# Designing a nanobody against Hsp15

The target is the ribosome-associated heat shock protein Hsp15 from Sphingomonas.

Target sequence: MAEATMRLDRFLWFARLAKTRTVAQELAATGRLRCDGRLVEKAAAAIRVGNVLTFAAHGRVRTVRVDALPPRRGPAPEARACYTDLTVGTEAPQVANVSQQDPID

Starting nanobody, numbered sequentially rather than by an antibody scheme: QVQLVETGGGLVQPGGSLRLSCTASGFTFSDAIMTWYRQAPGKQRELVAVIRPRSGRPNYTDSVRGRFTISRDNTKNMVYLQMNSLKPEDTAVYYCNVITSDSWGQGTQVTVSS

Predicted complex (target, then binder):
Amino acid sequence: MAEATMRLDRFLWFARLAKTRTVAQELAATGRLRCDGRLVEKAAAAIRVGNVLTFAAHGRVRTVRVDALPPRRGPAPEARACYTDLTVGTEAPQVANVSQQDPID
Amino acid sequence: QVQLVETGGGLVQPGGSLRLSCTASGFTFSDAIMTWYRQAPGKQRELVAVIRPRSGRPNYTDSVRGRFTISRDNTKNMVYLQMNSLKPEDTAVYYCNVITSDSWGQGTQVTVSS
Repeated sequence: MAEATMRLDRFLWFARLAKTRTVAQELAATGRLRCDGRLVEKAAAAIRVGNVLTFAAHGRVRTVRVDALPPRRGPAPEARACYTDLTVGTEAPQVANVSQQDPID
Repeated sequence: QVQLVETGGGLVQPGGSLRLSCTASGFTFSDAIMTWYRQAPGKQRELVAVIRPRSGRPNYTDSVRGRFTISRDNTKNMVYLQMNSLKPEDTAVYYCNVITSDSWGQGTQVTVSS
């Protein structure tokens, strides 16, 4: 039936991909993150295992695949186990480029 | 429902070794990220080790790195913790778990004392 999901901002916070809850909410809400290639515009967007997240943080682009949905912000070794870092040959961070594929109406 | 049964604890002298076992059920074990935690008297439960399902890649808290080894057997739905060079500060109840669960088993007592 429906696969398990959690809020994107909560995942970023629990998996320690953001240093604070506020940073997690900002990453998810300000057009700087793609999920499976699609721009995410809501911090509460649902994500699930298998999704690939691409976002800019601390002047770099990171790409991670979700491997588990953590129930809490656990210790760093546990949190790091919840995703696979796919970042290779990191490009410079980009301004959110949500309209490049969709012409503006 | 998640069910976790820890065994293998006991009393051991400093410098000794023990091997803990965990039998798990109620979830797809071969896809699960598994952990060991411990809780010493008067302390909060703390992470000891984590192991990924397919790669088997482990990670450890700093206090046990190089002394403890986590492993798994997906054919038996079991997780193990080999504990070497045991110290009195390793005395605790040890628990295994799957990363997505906040339900805990009874644990197994490890006591390191002369």

Every structure and every change in binding described here is a computed prediction, not a measurement.

## The nanobody's CDR loops

Problem: Binder R52, in CDR2, forms a salt bridge with the target's D67, rests on A81, and hydrogen-bonds to T84 and the backbone of R80 and Y83. How should R52→K rank against the incumbent, our best design so far?

Solution: Above it in predicted binding, so K52 is carried forward. Lysine retains the positive charge and all those contacts except the bond to R80. The contacts alone do not explain the gain.

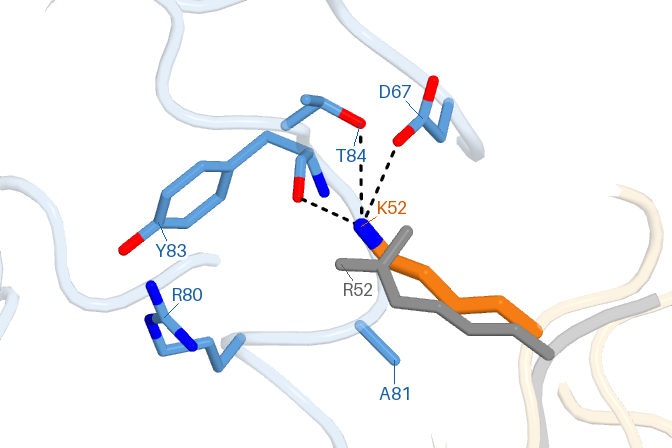
R52→K, with the old side chain gray, the new one orange, and target D67, R80, A81, Y83 and T84 blue. In every panel, a dashed line is a polar contact in that particular model; the text goes by what most predictions agree on, which may be fewer bonds.

Problem: Binder I33, in CDR1, lies against the target's A68 and A81. What binding outcome do we expect from I33→W?

Solution: Likely much impaired, so I33 stays. The variant cannot be placed reliably on the target. Tryptophan's double ring is probably too bulky to sit against these alanines.

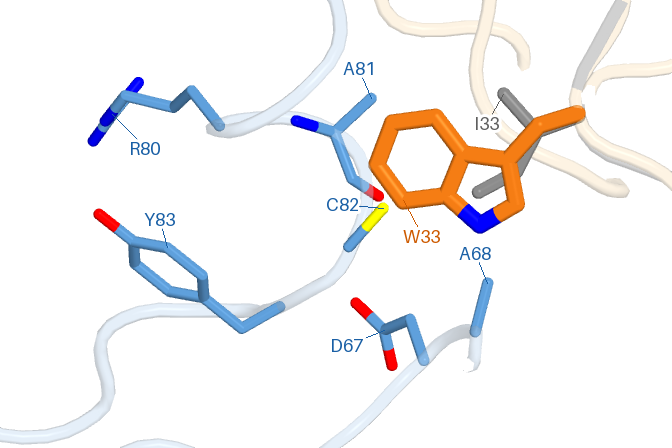
I33→W overlaid on the earlier pose, near target A68, A81 and C82.

Problem: Binder R54, in CDR2, grazes target D67, while binder I99, in CDR3, leans on target E78. What is the verdict on R54→G/I99→V?

Solution: Unfavourable, with far weaker predicted binding, and neither is kept. No dependable pose emerges. Glycine may loosen CDR2 and valine may fall short of the target, but we cannot separate the effects.

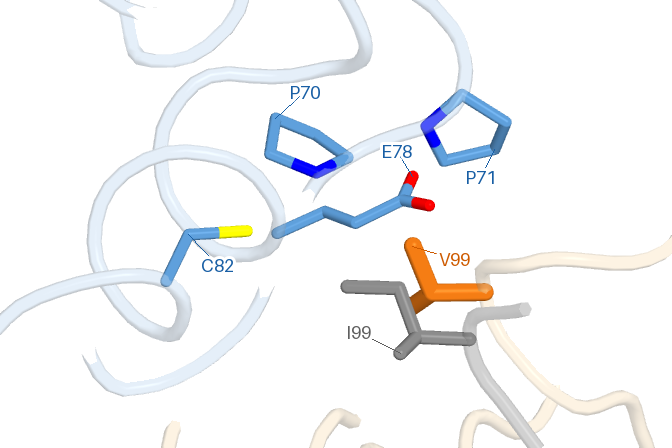
I99→V beside target P70, P71, E78 and C82.

Problem: Binder V50, in CDR2, sits against the target's P77 and A81. Should we worry that V50→Y might wreck binding?

Solution: Binding is indeed predicted to worsen, and V50 stays. Tyrosine holds A81 but loses P77. Elsewhere, new contacts include a salt bridge from binder D102 to target R72, while losses include binder Y37's hydrogen bond to R72 and binder L47's packing against target P75. The larger ring seems to unsettle its neighbours.

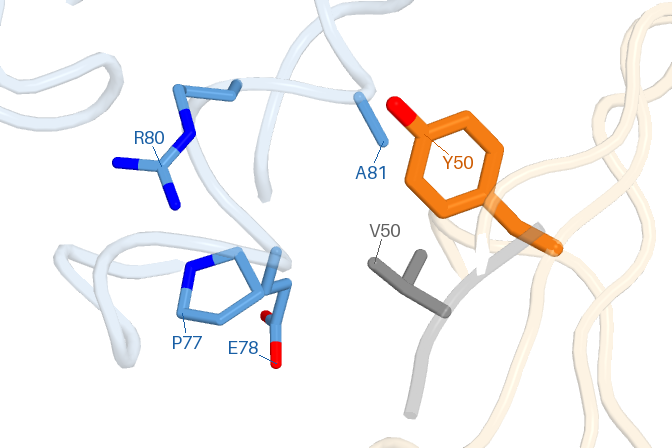
V50→Y beside target P77, E78, R80 and A81.

Problem: Return to binder I33, against target A68 and A81. Where should I33→V rank relative to the incumbent?

Solution: Higher in predicted binding, and V33 joins the incumbent. Valine keeps A81 and eases off A68. Considering tryptophan too, we can infer a tight space that suits a small hydrophobic side chain.

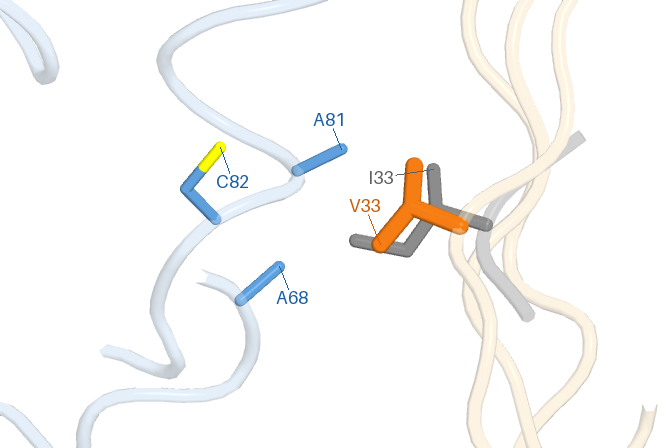
I33→V beside target A68, A81 and C82.

## CDR3 and the target's P70–R72 loop

Problem: Binder D102, in CDR3, only brushes target R72. What outcome do we expect from D102→E?

Solution: Likely comparable binding, so the incumbent stands. Glutamate skims the target's P71 and R72 without forming a salt bridge. Extending the same charge apparently matters little at this edge.

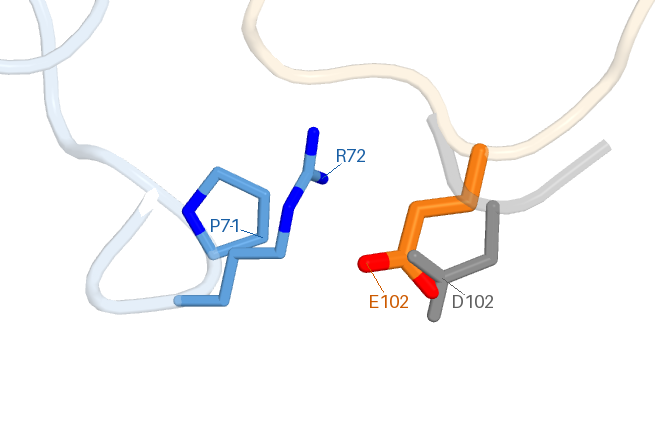
D102→E beside target P71 and R72.

Problem: Binder N59, in CDR2, rests on target P77, and binder I99 on target E78. What is the verdict on N59→Y/I99→M?

Solution: Favourable: predicted binding improves, and both replacements are kept. Y59 covers the target's P77, R80 and A81 and hydrogen-bonds to R80. M99 nestles among the target's P70, P71, E78 and C82, with a backbone hydrogen bond to R72. Unbranched methionine plausibly reaches where isoleucine cannot, although either replacement could supply the gain.

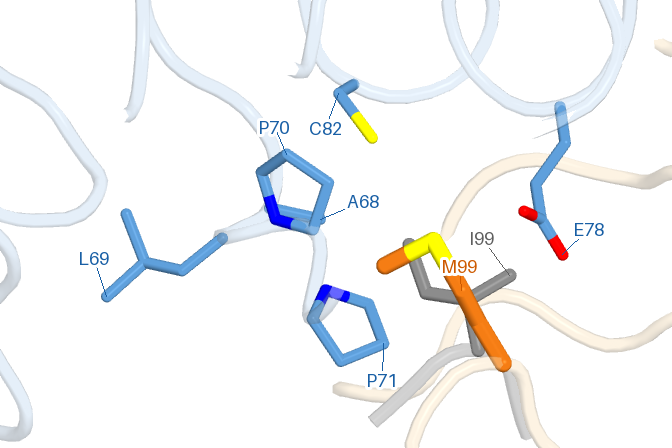
I99→M among target P70, P71, E78 and C82.

Problem: Binder K52 pairs with target D67, and binder M99 lies between the target's P70, P71, E78 and C82. Should we fear for binding with K52→I/M99→L?

Solution: Yes, it is predicted to worsen greatly, and both are dropped. The bound arrangement becomes uncertain. Isoleucine cannot form lysine's salt bridge, and branched leucine may fit methionine's space poorly; either could be responsible.

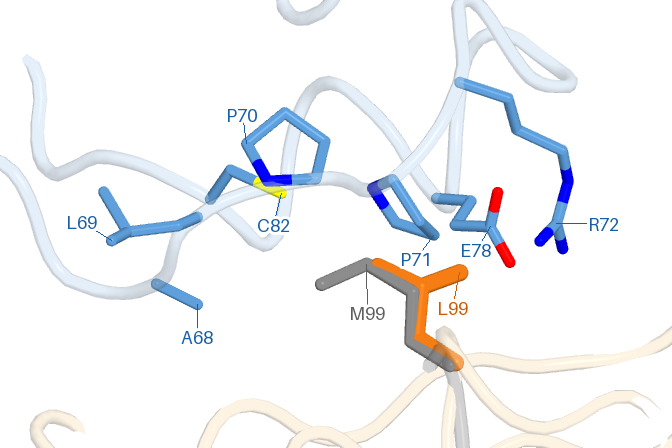
M99→L overlaid on the earlier pose, near target P70, P71, E78 and C82.

Problem: Now take binder M99 alone, touching the target's P70, P71, R72, E78 and C82. How should M99→R rank against the incumbent?

Solution: Far below it in predicted binding, so M99 stays. We might picture arginine pairing with E78, but no trustworthy pose appears. Its charged tip probably sits badly among prolines and cysteine, with the target's R72 nearby.

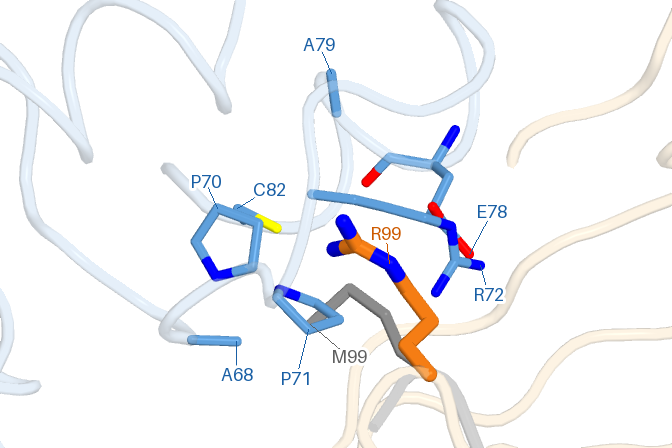
M99→R overlaid on the earlier pose, near target P71, R72, E78 and C82.

Problem: Binder M99 occupies that same pocket, while its neighbour T100 just reaches target L69 and P71. What do we expect from M99→N/T100→F?

Solution: Binding is likely much impaired, and the incumbent stands. The pose shifts: N99 merely grazes target D67, while F100 meets target A68, P71, E78 and C82. Binder V50 and Y59 lose some packing, and binder R54 approaches the like-charged target R65. Phenylalanine may be taking over methionine's site at the expense of CDR2's fit.

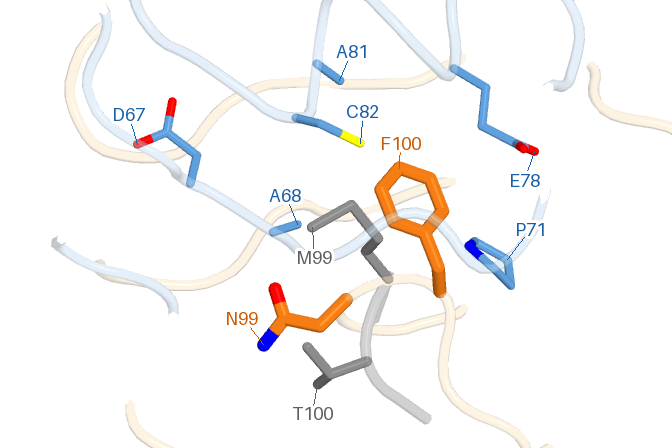
M99→N/T100→F near target D67, P71, E78 and C82, with the old binder overlaid on the new pose.

## CDR2 and its neighbouring loops

Problem: Binder K52 bridges to target D67, touches A81, lies near the like-charged R80, and hydrogen-bonds to T84 and the Y83 backbone. What is the verdict on K52→P?

Solution: Unfavourable, with much weaker computed binding, so K52 stays. The nanobody finds no convincing position. Proline offers neither charge nor hydrogen-bond donors and constrains the backbone, so it probably removes an anchor and may distort CDR2.

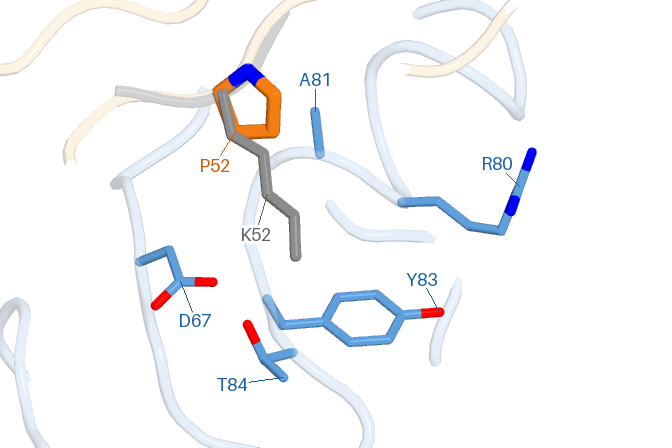
K52→P beside target D67, R80, A81, Y83 and T84.

Problem: Binder V33 now lightly touches target A68 and A81, while binder M99 spans target P70, P71, E78 and C82. Should V33→I/M99→I worry us?

Solution: Yes, binding is predicted to worsen, and neither reversion is kept. In a shifted pose, I33 rests on A81 and I99 on E78 alone. Losing the proline loop plausibly contributes, but isoleucine at 33 already ranks below valine on its own.

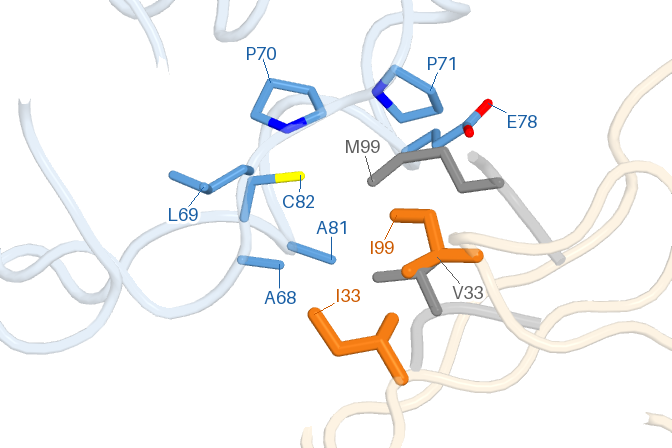
V33→I/M99→I near target A68, P70, P71, E78 and A81.

Problem: Binder K52 engages target D67, A81, Y83 and T84, and binder T100 skims target L69 and P71. Where should K52→R/T100→R rank?

Solution: Far below the incumbent in predicted binding, so both are discarded. No reliable complex results. Since the starting design docks with R52, we may suspect R100, perhaps repelled by target R72, or the combination.

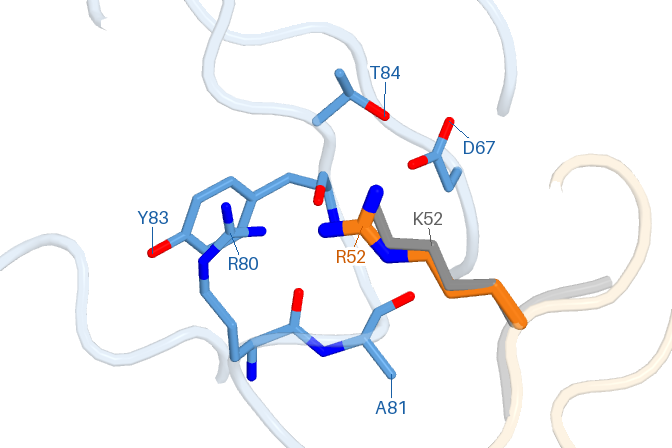
K52→R overlaid on the earlier pose, near target D67, Y83 and T84.

Problem: Binder V50 contacts target P77, E78 and A81, and binder Y59 contacts target P77, R80 and A81. What outcome do we expect from V50→R/Y59→E?

Solution: Likely severely impaired binding, and the incumbent stays. The charges look complementary to E78 and R80, yet the pose is unresolved. Arginine may overfill valine's space, as tyrosine seems to, though this trial isolates neither replacement.

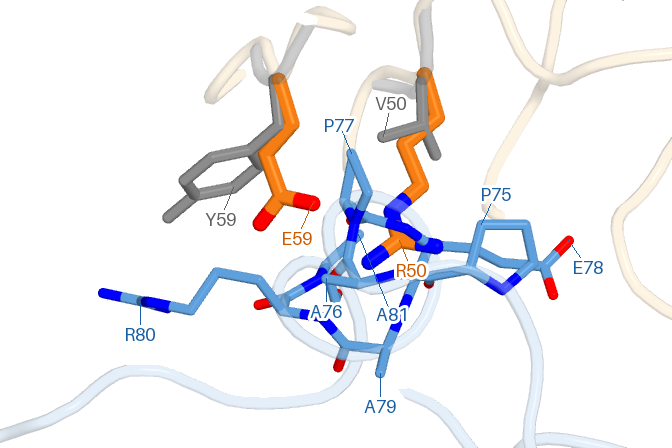
V50→R/Y59→E overlaid on the earlier pose, near target P77, E78, R80 and A81.

Problem: Binder P53, in CDR2, brushes target D67, and binder M99 fills the pocket by target P70 and C82. What is the verdict on P53→H/M99→Q?

Solution: Unfavourable, with far weaker modelled binding, so neither survives. There is no firm pose to inspect. Glutamine approaches methionine's length but is polar, and removing proline may reshape CDR2; either could hurt.

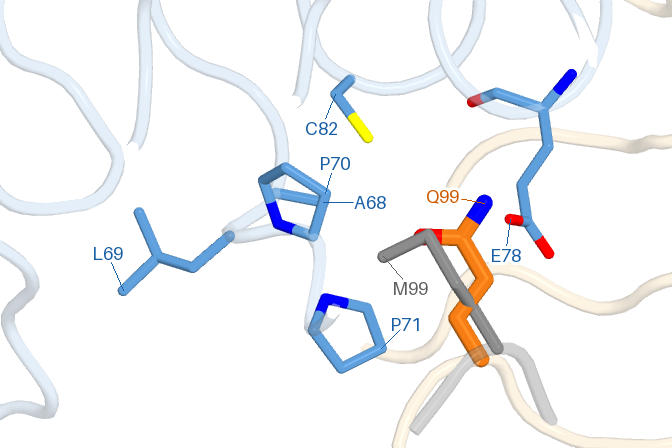
M99→Q overlaid on the earlier pose, near target P70, P71, E78 and C82.

Problem: Binder Y59 lies across target P77, R80 and A81 and hydrogen-bonds to R80, while binder D102 has no consistent partner. Should we worry about Y59→D/D102→N?

Solution: No, the pair is predicted to enhance binding, and both enter the incumbent. D59 keeps P77 and forms a salt bridge with R80, while N102 grazes target R72. The new charge pair is the plausible reason, although neither replacement is tested alone.

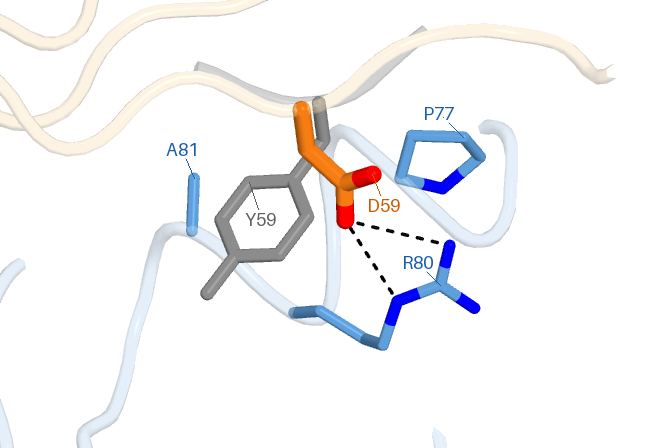
Y59→D beside target P77, R80 and A81.

## Around the target's A81 and C82

Problem: Binder V33 rests on target A81, and binder D59 touches target P77 and pairs with R80. How should V33→Y/D59→W rank against the incumbent?

Solution: Far lower in predicted binding, so V33 and D59 remain. The variant has no well-defined placement. Tyrosine probably crowds position 33, and tryptophan cannot keep the salt bridge at 59.

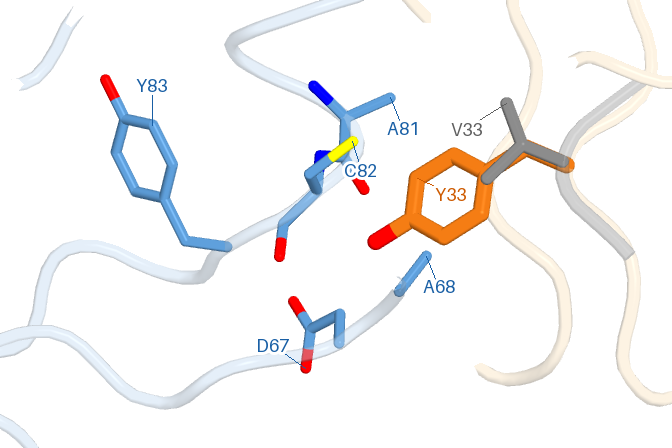
V33→Y overlaid on the earlier pose, near target A68, A81 and C82.

Problem: Binder M99 touches target P70, P71, E78 and C82, with a backbone hydrogen bond to R72. What do we expect from M99→S?

Solution: Likely much impaired binding, and M99 stays. Serine makes only glancing contact with the target's P71, R72 and E78. Binder N102 gains a hydrogen bond to R72, and binder R65 no longer sits near the like-charged target R80, but these apparently cannot offset the vacated pocket.

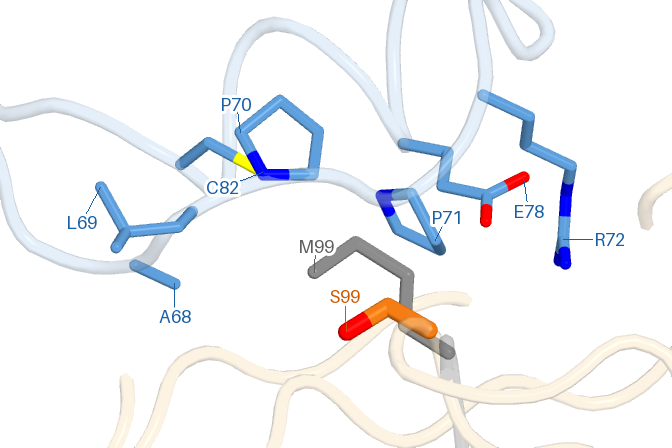
M99→S among target P70, P71, R72, E78 and C82.

Problem: Binder V33 sits on target A81, and binder M99 among target P70, P71, E78 and C82. What is the verdict on V33→F/M99→N?

Solution: Unfavourable, with much weaker predicted binding, and both are rejected. No credible pose is found. The pair probably combines two difficulties: a large ring in a small space, and a short polar side chain in a largely nonpolar pocket.

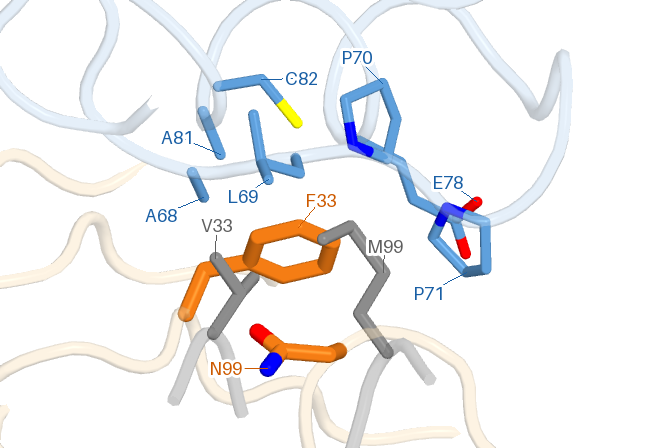
V33→F/M99→N near target A68, P70, P71, A81 and C82.

## The whole interface

The best design carries I33→V/R52→K/N59→D/I99→M/D102→N. It is predicted to bind far better than the starting nanobody, and its interface is modelled with confidence.

Final nanobody: QVQLVETGGGLVQPGGSLRLSCTASGFTFSDAVMTWYRQAPGKQRELVAVIKPRSGRPDYTDSVRGRFTISRDNTKNMVYLQMNSLKPEDTAVYYCNVMTSNSWGQGTQVTVSS

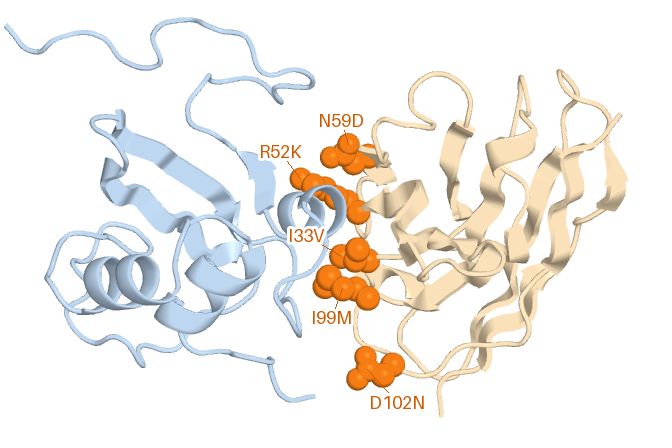
The final complex, with the target pale blue, the binder pale orange, and side chains that differ from the start as orange spheres.

What, then, does this target want? The predictions favour two anchors on the binder. Lysine at 52 pairs with target D67 and hydrogen-bonds to T84 and the Y83 backbone. Methionine at 99 supplies a long, flexible, nonpolar side chain between the target's P70, P71, E78 and C82. Every variant that gives up this methionine fares worse, although only arginine and serine are tried alone.

Along the target's P77–C82 helix, the predictions favour compact valines at binder positions 33 and 50. Aspartate at 59 appears well matched to target R80, with the caveat that it arrives together with N102. The binder's framework takes part too: Y37 hydrogen-bonds to target E78, and L47 lies against target P75 and P77.

The predictions argue against aromatic bulk at binder positions 33 and 50, against losing the positive charge at 52, and against short, polar or charged side chains at 99.